# Substitutions in a minibinder against a Halostella DUF7344 protein

Target, a DUF7344 domain-containing protein from Halostella (possibly one domain of it): MSTEDRLVGDDGRPLRRGPDDRPPVALSRDVVFELLSCRRRRLALYHLVDAESPVDFDDLVSRIVDWETGSLAPPRDHERTVSTALHHRHLPRLAEAGVVRYDADAGEIHYRPSPRLEESLADQRDDDLP

Starting design, a 70-residue minibinder: SFYYDFKNQEEIYEFFSALEEKLKSADKLEKLELLEEADELLEEAVDKGDFEKLSIYQNMDKLYRKFINQ

Predicted structure:
Amino acid sequence: MSTEDRLVGDDGRPLRRGPDDRPPVALSRDVVFELLSCRRRRLALYHLVDAESPVDFDDLVSRIVDWETGSLAPPRDHERTVSTALHHRHLPRLAEAGVVRYDADAGEIHYRPSPRLEESLADQRDDDLP
Amino acid sequence: SFYYDFKNQEEIYEFFSALEEKLKSADKLEKLELLEEADELLEEAVDKGDFEKLSIYQNMDKLYRKFINQ
């Protein structure tokens, strides 16, 4: 997010930036509300904000399982349930909005900060997490 | 687990009433799973129909606050 645009060379042309240097994603209020309407998707976002990018898919699954079950022993199929929901639904929705780039083959999630999303997410964090 | 094919807003209200009744008797992990299933079902409905998105999201937030985040 602190990607500085000292990015014009002596000839006035923009210097090339890599994908991780992109400007923050500007999301409308409606898109932010939609993305934050589901608790499991908020939990995914908390980890994406906390961790260094790229985020490992299996680490994300484990974190969400831990947050959802707390001190309870998770059911045996809970990890598969979370994994399936992330892969099939939540990561695709985040990618569609431009918040992540999900590399399913590598098991990597490349998070792209959005100030409006992060502000709204932070407001809900104390309610969602211990 | 249920599938609802919502035809109108009244069915959304009925769904929320039924969901709230189930939540009252569920333990914590069951509440989480019920709410995740509801999120998925309602998100599909919003994608496919002309339902009031904000009302749906506000009702889900209310249930999370009442049954999980309290």

The site was largely helical and rich in arginine. Binder helix 2 ran from target Pro75 and Glu68 to a basic patch formed by target Arg40, Arg41, Arg89 and Arg93. Binder helix 3 lay against target Phe33, Glu34, Ser37 and Arg39, and the binder's C-terminal end reached target Asp127 and Asp128.

All structures and binding outcomes described here came from computation, and none was measured. Each design was built on the current lead, initially the starting design, and compared with it.

## Peripheral and nonpolar contacts

L41I/I68L was predicted to destabilize the complex. Binder position 41 had no persistent target contact with either side chain. On helix 3, Ile68 had rested against target Arg39, but Leu68 did not hold that contact, and the neighboring binder Asn69 lost its hydrogen bond to target Asp128. Leucine branches farther from the backbone than isoleucine, which may have loosened the fit at this end.

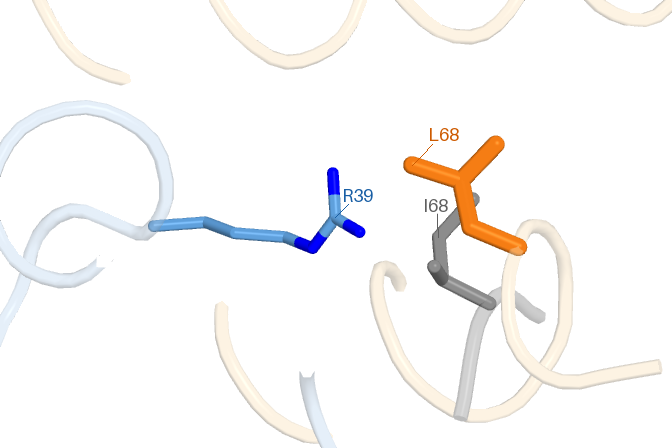
I68L beside target Arg39, with the old side chain in gray, the new one in orange and target residues in blue. Throughout, dashed lines are the polar contacts of just the one model drawn; only those that persist from model to model count as bonds in the text.

The predicted effect of L32W/L54M/Y64V was strongly negative, and the binder could no longer be placed reliably on the target. In the lead, Leu32 had touched target Glu68, Leu54 target Phe33, and Tyr64 target Arg39. Tryptophan may have crowded the first position, while valine may have been too short at the last.

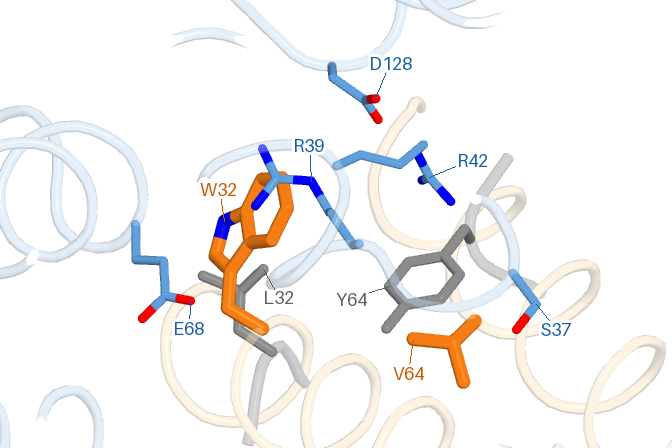
L32W and Y64V, with the variant laid onto the earlier design's pose, near target Ser37, Arg39, Arg42, Glu68 and Asp128.

L32V/E40Y/D47E was expected to reduce affinity sharply, and its binding mode was also uncertain. It shortened the side chain facing target Glu68, removed an acid lying against target Arg89 and lengthened the one paired with target Arg93. Any of these helix 2 changes could have been responsible.

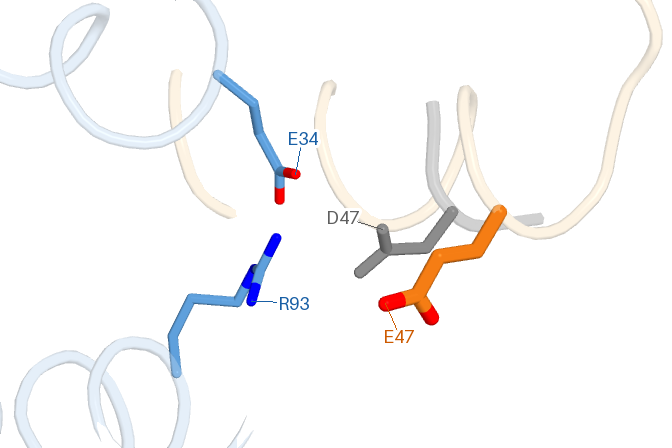
D47E near target Glu34 and Arg93.

L29I/I68T was predicted to destabilize the complex. Binder Ile29 kept the leucine's contact with target Pro75 and added target Leu72. Binder Thr68, however, lost target Arg39, and the bond from binder Asn69 to target Asp128 disappeared again. The same losses had accompanied Leu68, suggesting that isoleucine's particular shape helped seat the C-terminal end.

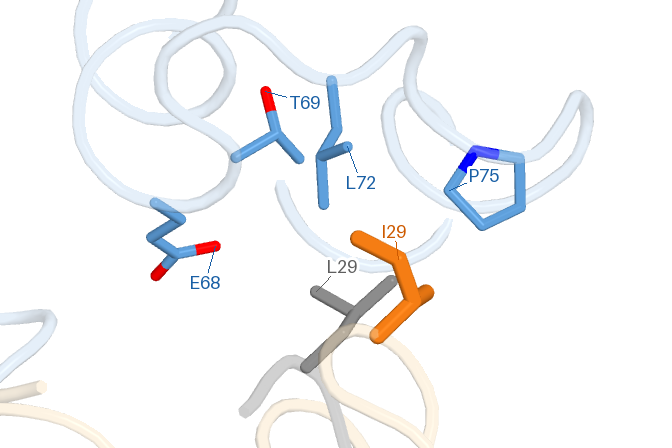
L29I near target Glu68, Thr69, Leu72 and Pro75.

## The basic patch and the Phe33 surface of the target

D47Q/Y57T had a large negative predicted effect and yielded no dependable model of the complex. Binder Asp47 had formed a salt bridge with target Arg93, although it also lay near the like-charged target Glu34. Binder Tyr57 had covered target Phe33, Glu34 and Ser37. Neutral glutamine could not keep the ion pair, and threonine was probably too small to replace the ring.

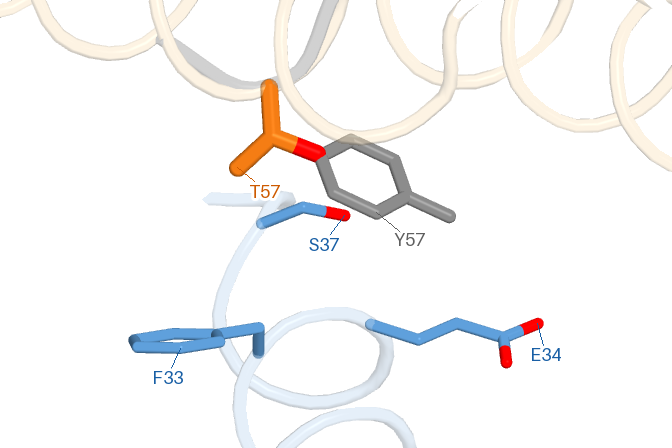
Y57T, with the variant superposed on the earlier design's pose, near target Phe33, Glu34 and Ser37.

E43Y/D47Y/R65Y was predicted to destabilize the complex severely, leaving the binder's position unresolved. Binder Glu43 had been paired with target Arg41, Arg89 and Arg93, binder Asp47 with target Arg93, and binder Arg65 with target Asp127. Tyrosine can stack against arginine, but these uncharged rings apparently did not compensate for the lost salt bridges.

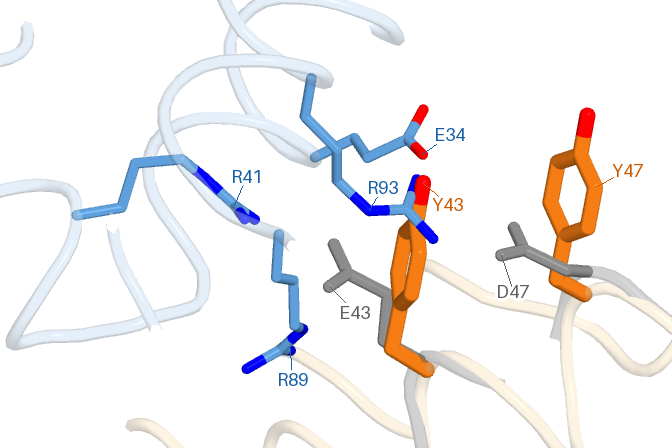
E43Y and D47Y, with the variant laid onto the earlier design's pose, near target Glu34, Arg41, Arg89 and Arg93.

L41I/E43D was expected to reduce affinity greatly and likewise gave no reliable placement. L41I had already appeared in a design that stayed docked, so suspicion fell on binder Asp43, though it was not tested alone. Aspartate retains the charge but is one methylene shorter and less suited to helices. It may have failed to reach the target arginines that Glu43 bridged.

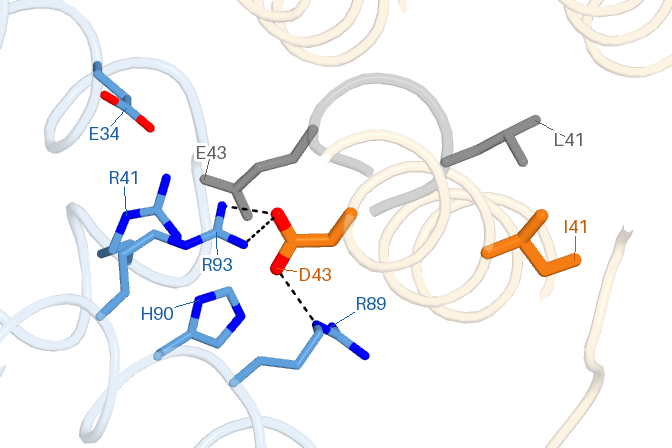
E43D and L41I near target Glu34, Arg41, Arg89, His90 and Arg93.

## The target segment from Phe33 to Arg42

D39H/Y64E was predicted to stabilize the complex substantially, and this design became the current lead. Binder His39 lay against target Cys38, as the aspartate had. Binder Glu64 kept the tyrosine's packing on target Arg39, added target Cys38 and formed a hydrogen bond to the target Arg39 backbone. A flexible acid plausibly suited this basic segment better than a ring.

Along helix 2, binder Leu29 and Leu32 gained contact with target His78, while binder Glu36 traded its packing on target Arg40 for target Ala85. The benefit could not be assigned to either substitution alone.

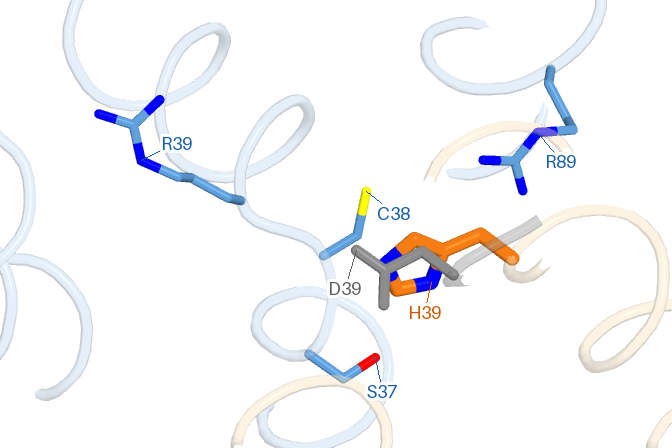
D39H near target Ser37, Cys38, Arg39 and Arg89.

For E40R/E43L/Y57F, the predicted effect was negative. Binder Arg40 still lay against target Arg89, now with like charge, and binder Phe57 preserved the tyrosine's contacts with target Phe33, Glu34 and Ser37. Binder Leu43 gave up the salt bridges to the arginine cluster and only grazed target Glu34. Binder His39 gained a hydrogen bond to target Ser37, but the less complementary charge of helix 2 probably outweighed it.

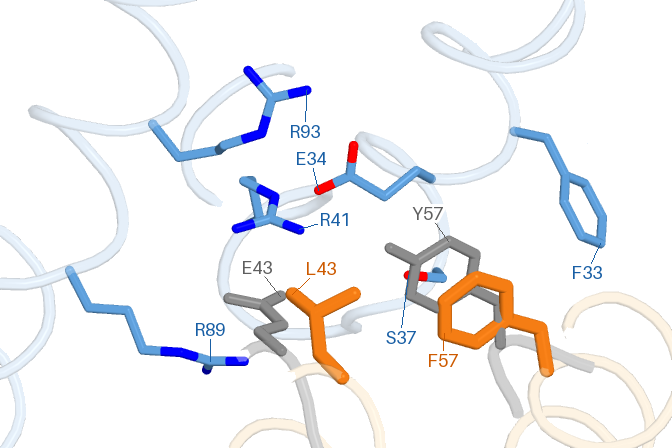
Y57F and E43L near target Phe33, Glu34, Ser37, Arg41, Arg89 and Arg93.

Y57W/R65L was expected to cause a large reduction in affinity, and no trustworthy binding mode emerged. In the current lead, binder Arg65 sat near the like-charged target Arg42 but bonded to target Gln124 and Asp127, which a leucine side chain could not do. The larger Trp57 may also have fitted poorly against target Phe33, Glu34 and Ser37.

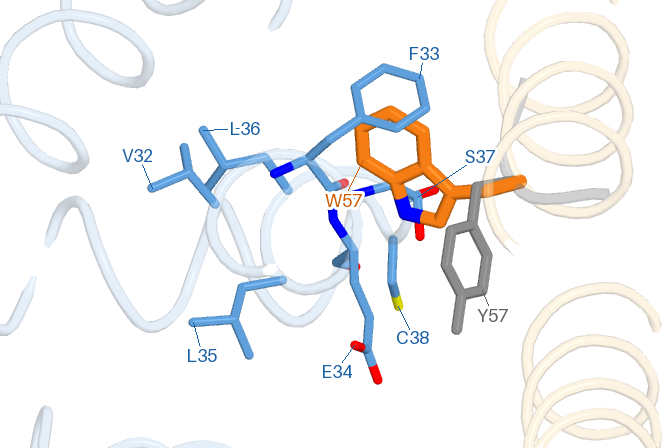
Y57W, with the variant superposed on the earlier design's pose, near target Val32, Phe33, Glu34, Leu35, Leu36, Ser37 and Cys38.

E43N/L54F/Y57H was predicted to destabilize the complex markedly. Binder Phe54 remained on target Phe33, and binder His57 touched the same target residues as the tyrosine. Binder Asn43 made only glancing contacts in place of the glutamate's salt bridges. Their loss was the most evident explanation, although the smaller, more polar ring at position 57 may have contributed.

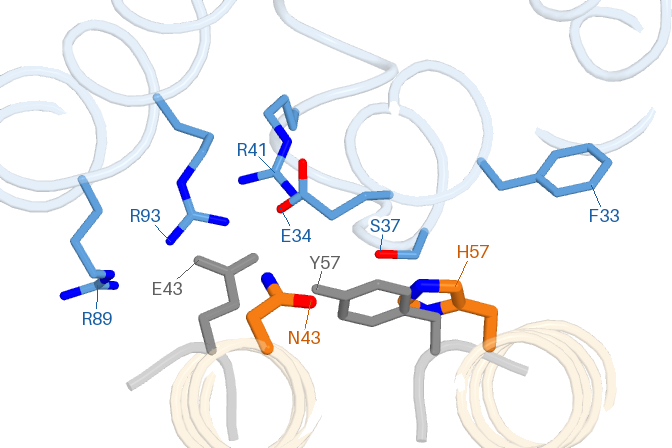
Y57H and E43N near target Phe33, Glu34, Ser37, Arg41, Arg89 and Arg93.

## The start of binder helix 2 and the face of helix 3

The predicted effect of L29H/E36R was strongly negative, with no well-defined docking position. Binder Leu29 had rested on target Pro75 and His78. Binder Glu36 had formed salt bridges with target Arg40 and Arg89 and a hydrogen bond with target His90. Reversing its charge probably introduced repulsion, while histidine made position 29 more polar.

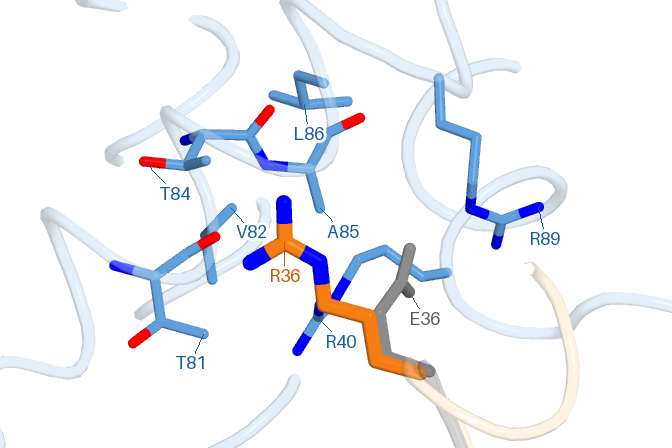
E36R, with the variant laid onto the earlier design's pose, near target Arg40, Thr81, Val82, Thr84, Ala85, Leu86 and Arg89.

L29F/L54Y was expected to enhance affinity and was carried forward as the current lead. Binder Phe29 retained target Pro75 and His78 and extended across target Thr69, Leu72, Ala73 and Pro74. Binder Lys28 also came to rest on target Leu72, although binder Leu32 lost target His78. Binder Tyr54 stayed on target Phe33. Broader coverage of the nonpolar, proline-rich loop offered a likely explanation, but the substitutions were not separated.

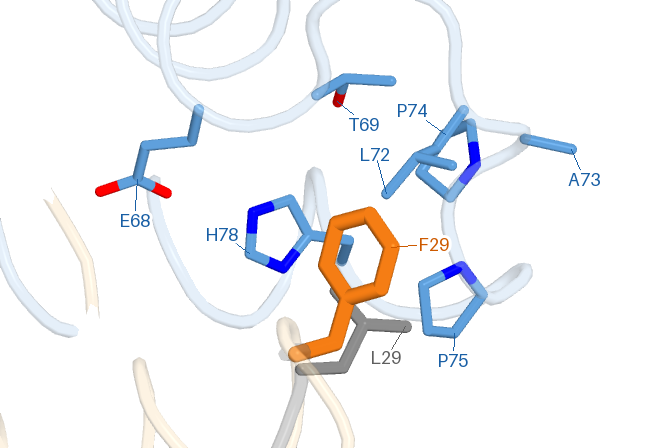
L29F near target Glu68, Thr69, Leu72, Ala73, Pro74, Pro75 and His78.

K28Q/K53L was predicted to destabilize the complex. Binder Gln28 still touched target Leu72 but lacked the lysine's hydrogen bond to the target Glu68 backbone. Binder Leu53 packed against target Asp30, which Lys53 had only brushed, placing a nonpolar group beside a carboxylate. Binder Asn69 also lost its hydrogen bonds to target Asp127 and Asp128. The weaker polar pairing may account for the result.

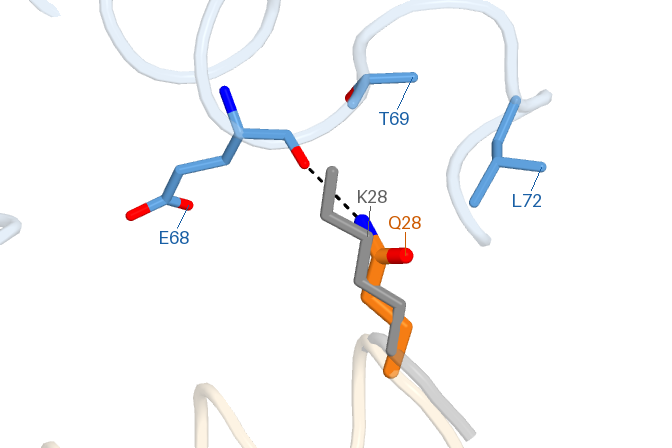
K28Q near target Glu68, Thr69 and Leu72.

F16L/K28Y/D61M had a positive predicted effect and became the current lead. Position 16, in binder helix 1, had no lasting target contact before or after. Binder Tyr28 preserved both the hydrogen bond to the target Glu68 backbone and the packing on target Leu72. On helix 3, Asp61 had scarcely reached target Arg42, whereas Met61 settled against target Phe33 and Ser37.

Binder His39 gained a hydrogen bond to target Ser37, and binder Glu36 shifted its packing from target Ala85 and His90 to target Arg40. Methionine's flexible, nonpolar chain plausibly filled space beside the target's phenyl ring, though its contribution was not isolated.

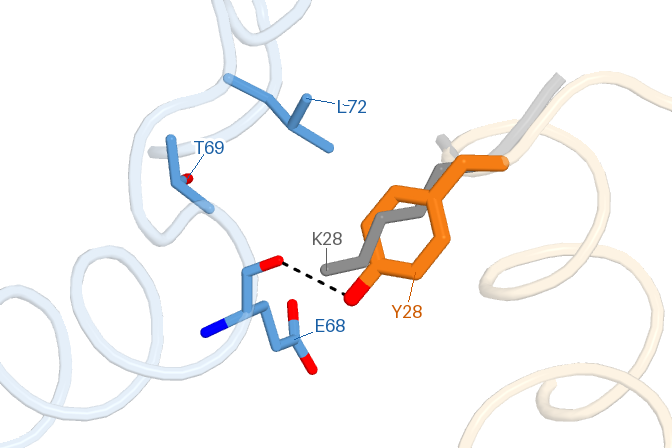
K28Y near target Glu68, Thr69 and Leu72.

## The center of the interface

H39M/E43W/Q58Y was expected to reduce affinity. Binder His39 had been hydrogen-bonded to target Ser37 and Arg89, whereas Met39 made only marginal contact with target Ser37. Binder Trp43 bonded to that serine and lay against target Cys38, Arg41 and His90, but forfeited the glutamate's salt bridges. Binder Tyr58 lost the glutamine's faint contact with target Phe33. Ion pairs from binder Asp47 to target Arg93 and binder Lys53 to target Glu34 also disappeared. The new packing apparently could not replace this polar network.

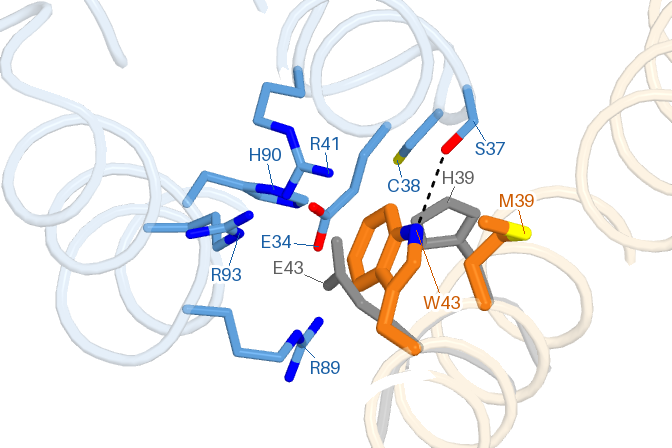
E43W and H39M near target Glu34, Ser37, Cys38, Arg41, Arg89, His90 and Arg93.

E40R/E64S was predicted to destabilize the complex greatly, and the binder's placement became uncertain. Binder Glu40 had lain against target Arg89. Binder Glu64 had packed on target Arg39, bonded to its backbone and formed a salt bridge with target Arg42. Serine was probably too short to keep these contacts, and the substitutions together removed two acids from a basic surface while adding a positive charge.

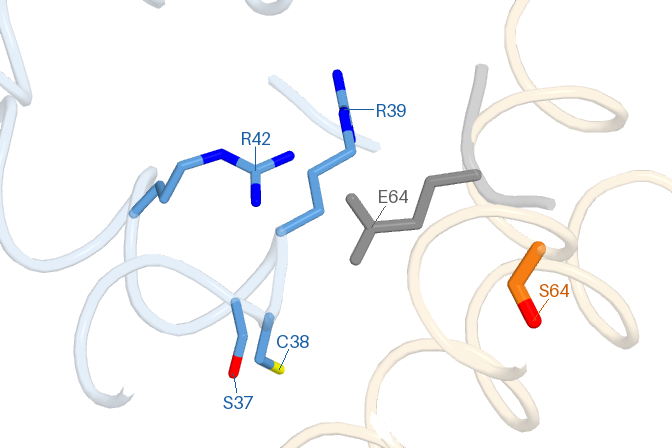
E64S, with the variant superposed on the earlier design's pose, near target Ser37, Cys38, Arg39 and Arg42.

## The resulting interface

The best design overall carried F16L/K28Y/L29F/D39H/L54Y/D61M/Y64E. It was expected to have much higher affinity than the starting design, and its interface was modelled with confidence.

Final design: SFYYDFKNQEEIYEFLSALEEKLKSADYFEKLELLEEAHELLEEAVDKGDFEKYSIYQNMMKLERKFINQ

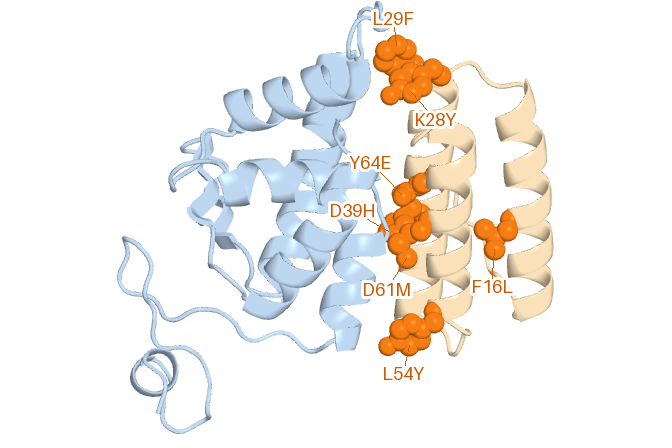
The whole final complex, with the target in pale blue, the binder in pale orange and side chains that differ from the start as orange spheres.

## What the predictions favored

The predictions favored an acidic face on binder helix 2, with Glu33, Glu36, Glu40, Glu43 and Asp47 facing target Arg40, Arg41, Arg89 and Arg93. Binder position 43 appeared to need both the charge and the length of glutamate, since every design that replaced it fared worse. Nearby, the favored binder residues were His39, bonded to target Ser37 and Arg89, and Glu64, engaging target Arg39 and Arg42.

Aromatic and nonpolar side chains were favored on either side of this charged center. Binder Tyr28 and Phe29 covered the target loop from Leu72 to Pro75, and binder Leu32 lay on target Glu68. Binder Tyr54, Tyr57 and Met61 gathered around target Phe33. At the margins, binder Lys53 paired with target Asp30 and Glu34, and binder Ile68 rested on target Arg39.

The predictions disfavored designs that placed arginine at binder positions 36 or 40, shortened or neutralized Glu43, put a small residue at position 64, or replaced Leu32, Asp47, Tyr57, Arg65 or Ile68. Because every design combined substitutions, these preferences remain inferences, best supported where a pattern recurred, as at binder position 43.